The chemical problem at this site is that greasy and polar groups sit side by side. A target helix and its neighboring loops and strands mix aliphatic and aromatic side chains with amides and carboxylates, so a binder has to cover the first kind without stranding the second. The target is an arthropod trafficking protein particle complex subunit 2-like protein, and the binder is a 66-residue helical miniprotein. Every structure and binding effect described here is a computational prediction, with nothing measured.

Target sequence: MAACISIIAKNNSPLYIATADLDKEIELQYRVNASLDVVEEKCLQKQTPDSRDLYLGLLYATETYKIYGYVTNTKVKFIIIIDSSNTSFRENEVRTMFRNLHNLYSDAVCNPFYIPGEQLTSKNFDKNVRSIINGM

Starting binder: SEREEIAERMFEKLEKMAKALSGEARKEVNKFKKLLKKHAKNEKRLKSLYRWVIRLVPQYIRRRQQ

Backbone model:
């Protein structure tokens, strides 16, 4: 079970955030925002964005959370936060969650009524992202 | 300074939002204010957090009130 999933536009404006525990959302919004500096640093290290490797891996960790990153070819960032206490968590599961999230994002932005750069506020989209949070 | 001006605008907007709220939602908005104060010396971080506050706080408040 993920603690948080977030989608961030190229200009670092937030497009979406979902948290498993609403009492943790303030801290997790901060953690996502702080992770964007690390995303930029890792993107500079690659210097050649390769479509075969959109996954950035673990960006950083605290005693409570592990924060993972992924950047699309259009420079949209996905962040997934896992509770550090989840000892059964494996990195391959994070890769699967990012792939599923990318598919949901692509479907949402291909909707002709979606305005690029605007927040993703569809209830159906939110329901589908929360299924990823829960491991479904 | 520009940093101080940005911080003042952010706190003014959060204060207006908090005045329209009560209970837990008001408390959560005040938590954002405390987080912003921790970064008052970093202009890049402050501008980034301001953009997030404007876009995310209204939706968070609605979720909190459900």
């Amino acid at each position: 079970m993920a603690a948080c999933i977030s989608i961030i536009a190229k200009n670092n404006s937030p497009l979406y955030i979902a948290t498993a525990d609403l009492d943790k959302e303030i801290e997790l919004q901060y953690r996502v925002n702080a992770s964007l500096d690390v995303v930029e640093e890792k993107c500079l290290q690659k210097q050649t964005p390769d479509s075969r490797d959109l996954y950035l891996g673990l960006l950083y960790a605290t005693e409570t959370y592990k924060i993972y990153g992924y950047v699309t070819n259009t420079k949209v960032k996905f962040i997934i936060i896992i509770d550090s206490s989840n000892t059964s968590f494996r990195e391959n599961e994070v890769r699967t969650m990012f792939r599923n999230l990318h598919n949901l994002y692509s479907d949402a932005v291909c909707n002709p009524f979606y305005i690029p750069g605007e927040q993703l506020t569809s209830k159906n989209f939110d329901k589908n992202v929360r299924s990823i949070i829960n491991g479904m | 300074s520009e940093r101080e001006e940005i911080a003042e605008r952010m706190f003014e907007k959060l204060e207006k939002m908090a005045k329209a709220l009560s209970g837990e939602a008001r408390k959560e908005v005040n938590k954002f204010k405390k987080l912003l104060k921790k970064h008052a010396k970093n202009e890049k971080r402050l501008k980034s957090l301001y953009r997030w506050v404007i876009r995310l706080v209204p939706q968070y408040i609605r979720r909190r009130q459900q």

The starting binder makes most of its contacts through helix 3, with help from helix 2, facing the target's helical stretch from E25 to D37 and nearby loops. Every swap below is in the binder.

Trial 1 is R64→K, and predicted binding deteriorates versus the starting design. Near the end of helix 3, R64 rests against target L22 and forms a salt bridge with target D23. Lysine keeps the charge, yet the complex can no longer be modelled reliably. Arginine's reach and broad guanidinium group may be what matter.

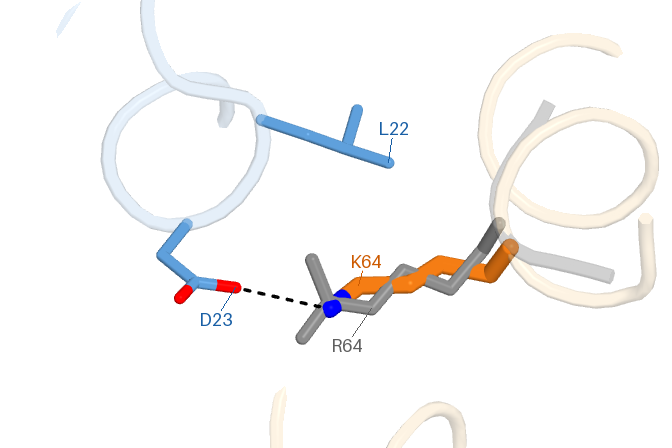
R64→K beside target L22 and D23, with the old side chain gray, the new one orange and target residues blue. Dashes in these pictures mark polar contacts in a single prediction; the description keeps to bonds found in a majority of the models.

Trial 2 combines F32→L, W52→L and R64→W, which are predicted to leave a much poorer binder with no dependable placement. Binder F32 touches target I26, while W52 nestles among target I8, P14, Q29, V32 and N33 and hydrogen bonds to the N12 backbone. Leucine can supply neither that breadth nor that bond, though the other swaps, including another loss of R64, may share the blame.

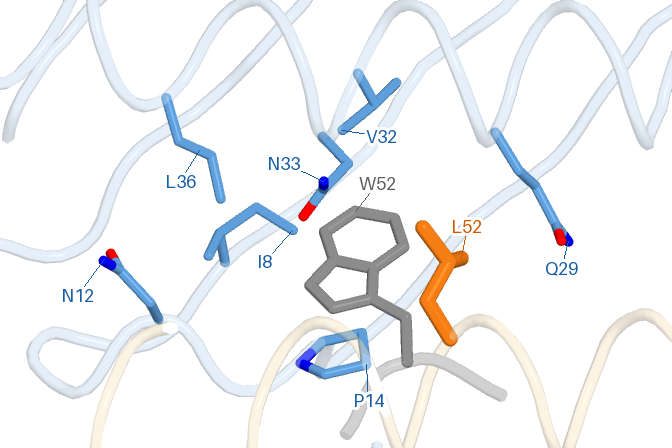
W52→L among target I8, N12, P14, Q29, V32, N33 and L36.

Trial 3 tests Y60→H, and the computed outcome is about flat for binding. Histidine lies against the same target residues as tyrosine: L22, E25 and I26, so a smaller ring seems adequate. Elsewhere, binder L49 and W52 gain contact with target Y30 and L36 respectively, while binder K44 loses its salt bridge to target E40. The swap is not kept.

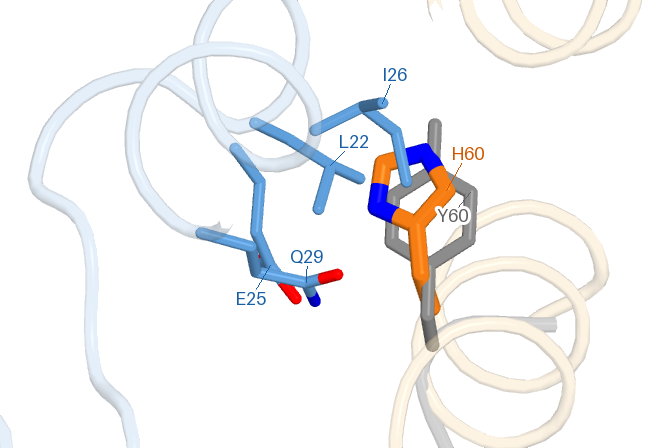
Y60→H with target L22, E25, I26 and Q29.

In trial 4, introducing L49→Y, R51→D and R63→H is expected to lower binding. Originally, L49 leans on target N33, R51 hydrogen bonds to the target's N11 backbone, and R63 pairs with target E25. The variant's placement is uncertain. Trading basic residues away near an acidic target helix is a plausible cost, but no swap is isolated.

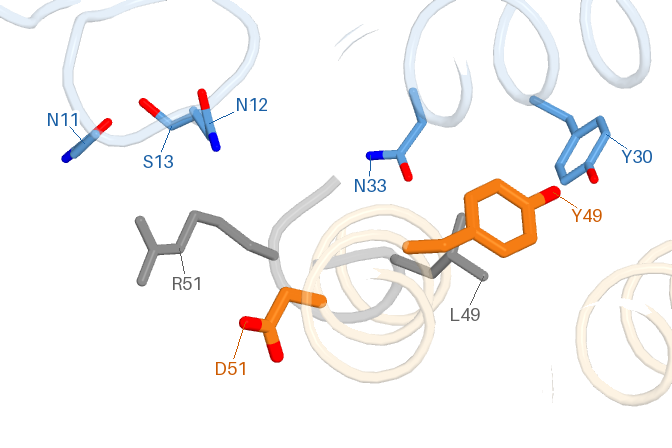
L49→Y and R51→D with target N11, N12, S13, Y30 and N33.

Trial 5 puts R64→V into the best design so far, still the starting one, and unfavorably shifts predicted binding. No trustworthy complex emerges. Valine is short and cannot form the salt bridge to target D23. Taken with lysine, this suggests that neither charge nor hydrophobicity alone replaces arginine here.

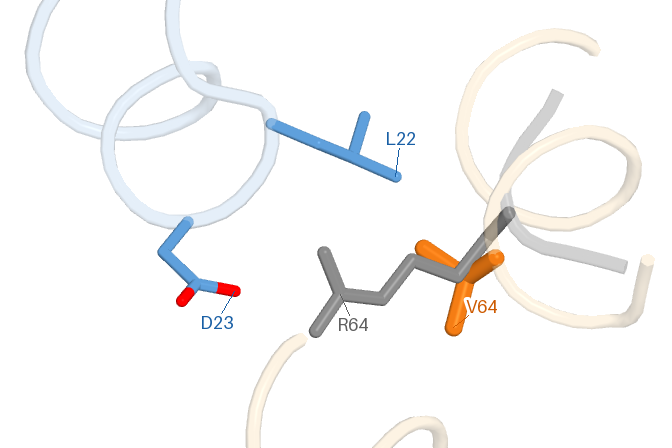
R64→V beside target L22 and D23.

Trial 6 brings K44→P, L49→R and R64→K, and modelled binding declines, again without a settled arrangement. Proline removes the charge that pairs with target E40 and may disturb helix 3, while arginine puts a bulky cation where leucine meets target N33. Since R64→K is unfavorable alone, little can be concluded about the other two.

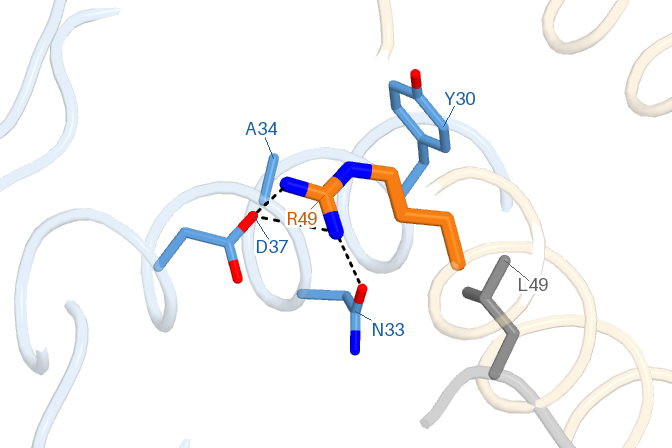
L49→R near target Y30, N33, A34 and D37.

In trial 7, R45→E, R51→Y and Y60→K are predicted to make the binder far weaker. R45 normally hydrogen bonds to both the backbone and side chain of target N33 and touches A34. Glutamate cannot donate those bonds, and the other swaps remove the arginine by target N11 and the ring over target I26. With the docking unresolved, these remain candidate explanations.

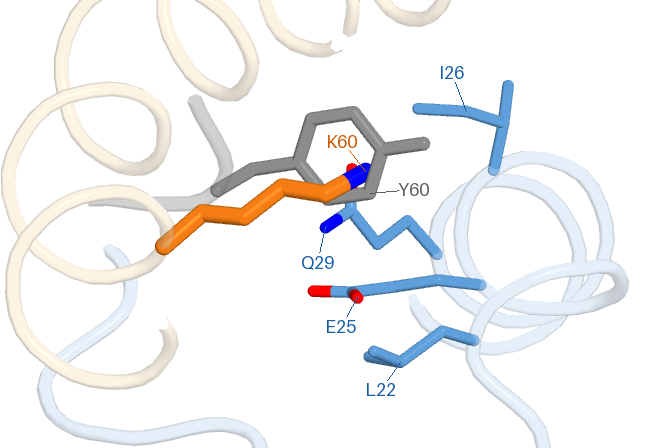
Y60→K with target L22, E25, I26 and Q29.

Trial 8 tries R45→I, Q59→N and Y60→I, with a strongly negative computed outcome for binding. Isoleucine offers target N33 no side-chain hydrogen bond, asparagine shortens the amide that reaches target Q119, and position 60 loses its ring. The variant has no reliable pose. Trials 7 and 8 both alter positions 45 and 60, so they cannot separate those roles.

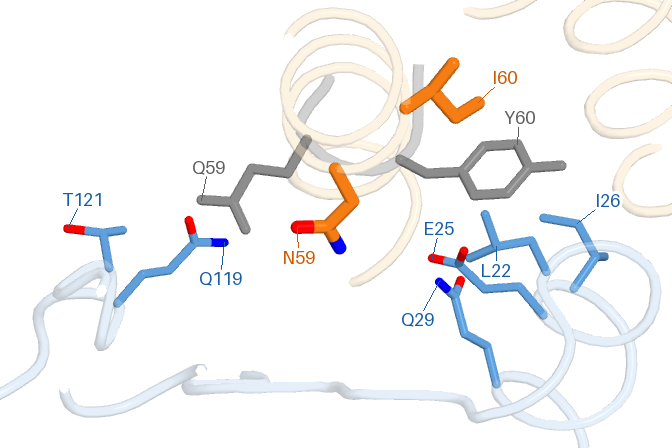
Y60→I and Q59→N with target L22, E25, I26, Q29, Q119 and T121.

In trial 9, introducing L35→F should leave predicted binding roughly intact. On helix 2, leucine only grazes target I26 and Y30, whereas phenylalanine settles against Y30. However, binder H39 loses its contact and hydrogen bond with Y30, and binder R45 loses a bond to target N33. The gain and losses appear to cancel, and leucine stays.

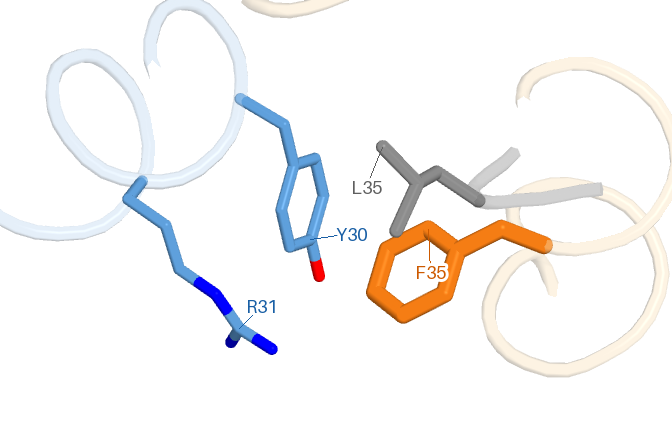
L35→F near target Y30 and R31, with the old binder laid onto the new pose.

Trial 10 places L56→R in helix 3, shifting modelled binding unfavorably. Leucine sits against target P14, I17 and Q29, a largely nonpolar spot. Arginine yields no convincing complex, perhaps because its long, charged side chain fits poorly there.

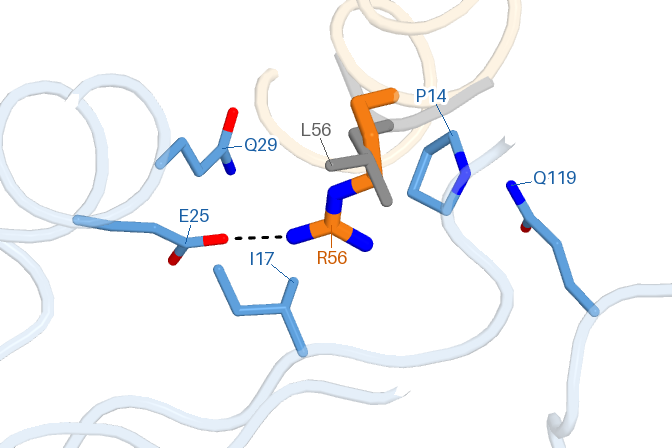
L56→R among target P14, I17, E25, Q29 and Q119.

Trial 11 is R55→K, L56→F and R64→T, and predicted binding falls below the best design so far. R55 lies along target S13, P14 and Q119 and hydrogen bonds to the G117 backbone. Lysine might not reproduce that fit, phenylalanine might crowd the leucine's space, and threonine gives up the salt bridge to target D23. The pose is too uncertain to tell which matters.

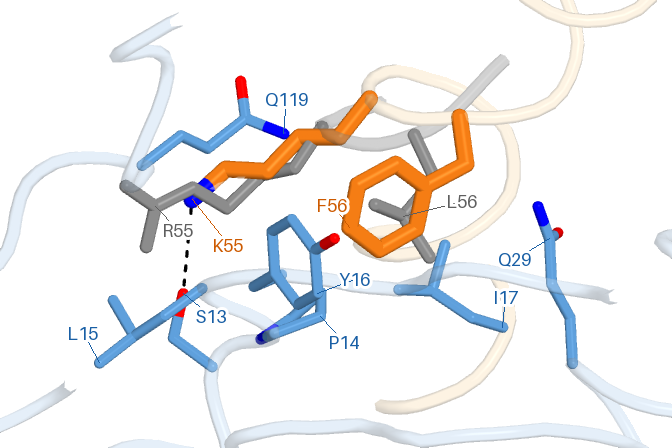
L56→F and R55→K with target S13, P14, L15, Y16, I17, Q29 and Q119.

Trial 12 combines L36→M, P58→S and Y60→H, which are predicted to give a far better binder. The binder shifts on the target, and H60 now hydrogen bonds to target E25 while still touching I26. Binder L21 gains contact with target I26, and binder E28 meets target E27 despite their like charges. Binder F32 leaves I26, and H39 leaves target Y30.

Positions 36 and 58 make no lasting target contact before or after, and Y60→H alone is about neutral. The gain therefore seems to need at least one of the other swaps. Replacing proline could let helix 3 straighten, and methionine could adjust the binder's internal packing, but neither is tested alone. All three swaps carry forward as the best design so far.

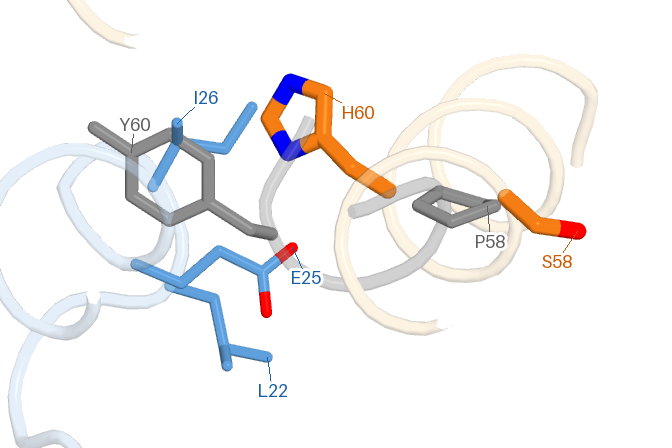
Y60→H and P58→S with target L22, E25 and I26, the old binder laid onto the new pose.

Trial 13 applies R3→A, K31→D and R64→K to this new design, and the computed effect on binding is sharply negative. R3 has no regular target partner. Binder K31 lies against target Y30 near target R31, so aspartate looks attractive electrostatically, but it gives up the long chain that touches the ring. The variant cannot be placed reliably, and R64→K, which alters the partner of target D23, again confounds the reading.

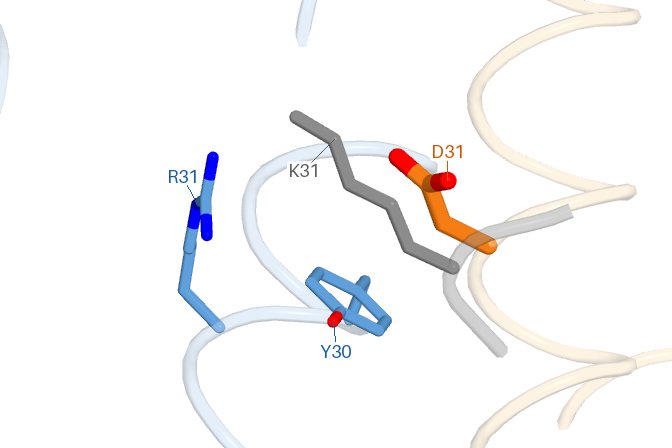
K31→D beside target Y30 and R31.

In trial 14, introducing E28→I is expected to lower binding substantially. Isoleucine keeps the contacts with target I26 and E27, adds Y30 and removes a like-charge pairing. But binder E24 now approaches target E27, and other contacts vanish: binder L21 with target I26, L35 with target A34, and R55's hydrogen bond to target Q119. A local improvement apparently unsettles the wider fit.

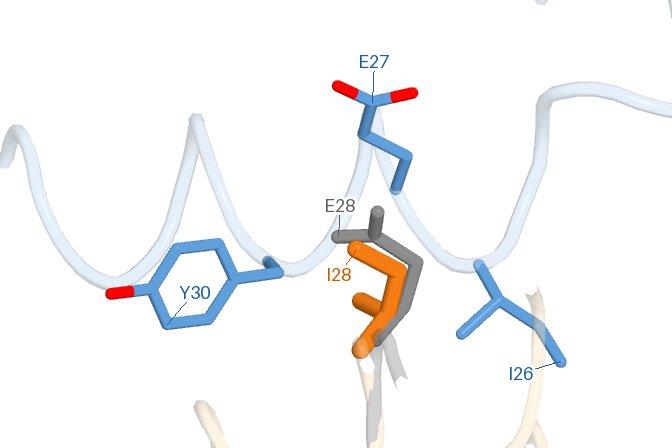
E28→I with target I26, E27 and Y30.

Trial 15 makes L56→V, moving predicted binding steeply downward. In the shifted pose, leucine touches target E25, I26 and Q29, and so does valine, so the contacts do not explain the loss. Valine's shorter reach or lower helix propensity could be responsible. Together with the arginine result, this suggests a position particular about shape.

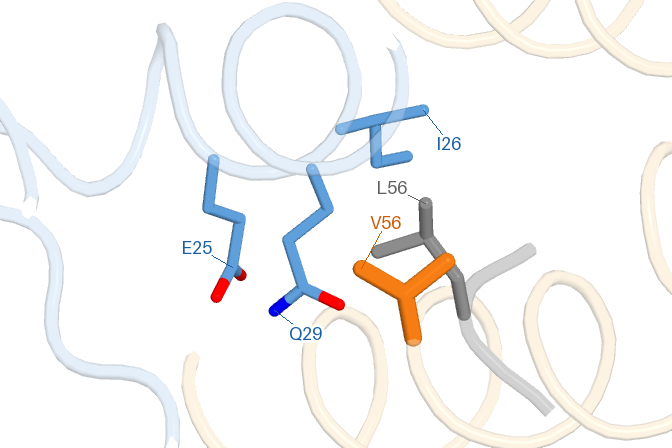
L56→V against target E25, I26 and Q29.

Trial 16 is S48→Q, and modelled binding holds about steady. Glutamine keeps serine's hydrogen bond to the target's N12 backbone, rests against N12 and adds a bond to target N33. Meanwhile, binder R55 loses its bond to target Q119. The extra contacts bring no clear net benefit, and serine stays.

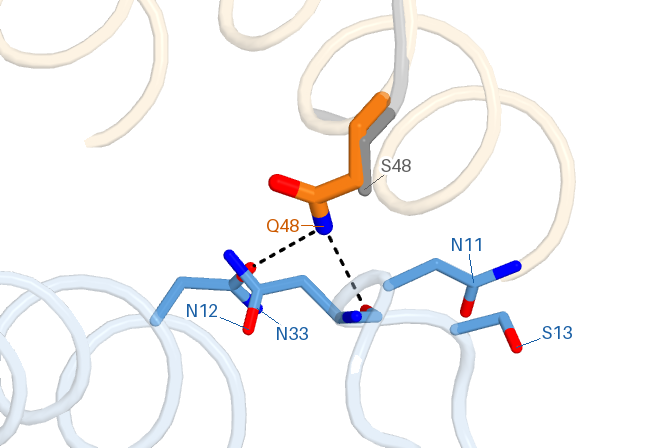
S48→Q with target N11, N12, S13 and N33.

In trial 17, L49→I is predicted to leave a better binder than the best design so far. Isoleucine only brushes target N33, where leucine makes fuller contact, but binder R45 gains a hydrogen bond to N33. Binder L21 loses contact with target I26, and binder K38 loses a salt bridge to target D37. The branched side chain may give R45 a better approach, although the contacts only partly explain the gain. This swap is kept.

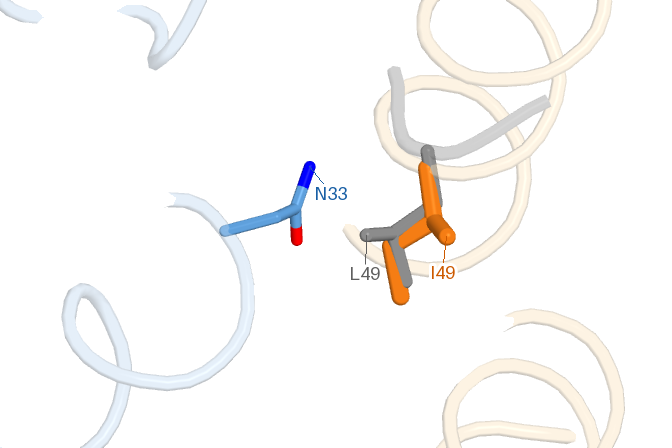
L49→I beside target N33.

The best design overall carries L36→M, L49→I, P58→S and Y60→H. It is predicted to bind far better than the start, with a confidently modelled interface.

Final binder: SEREEIAERMFEKLEKMAKALSGEARKEVNKFKKLMKKHAKNEKRLKSIYRWVIRLVSQHIRRRQQ

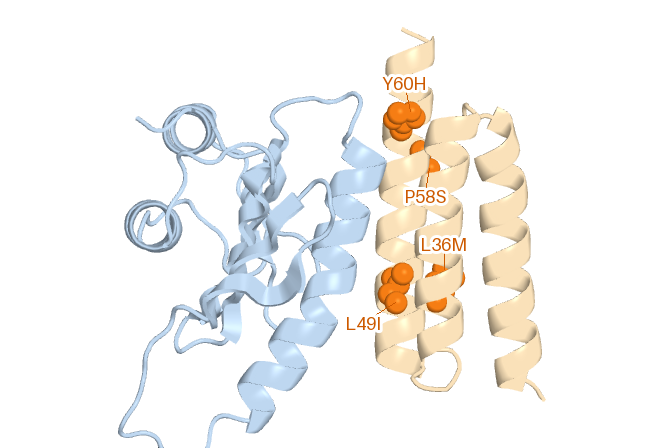
The whole final complex, with the target pale blue, the binder pale orange and side chains that differ from the start as orange spheres.

For this target, the predictions favor a nonpolar center with well-placed polar partners at either end. The center is a large aromatic, binder W52, which meets target I8, P14, I17, V32 and N33 and hydrogen bonds to Q29, with leucine beside it at position 56. On helix 2, binder K31, F32 and L35 cover target Y30, while E28 lies against target I26 and E27. At one end, binder R45 bonds to target N33 and, with H39, engages D37, with isoleucine preferred to leucine at nearby position 49. At the other, binder H60 and R63 satisfy target E25. The predictions also favor the combination of M36, S58 and H60, and arginine at 64, although its salt bridge is not among the final design's main contacts.

They argue against lysine or valine at 64, arginine or valine at 56, and isoleucine at 28. On the weaker evidence of combined swaps, they also discourage shrinking W52 or replacing R45. Added local contacts, as at positions 28, 35 and 48, bring no predicted benefit when contacts elsewhere are lost.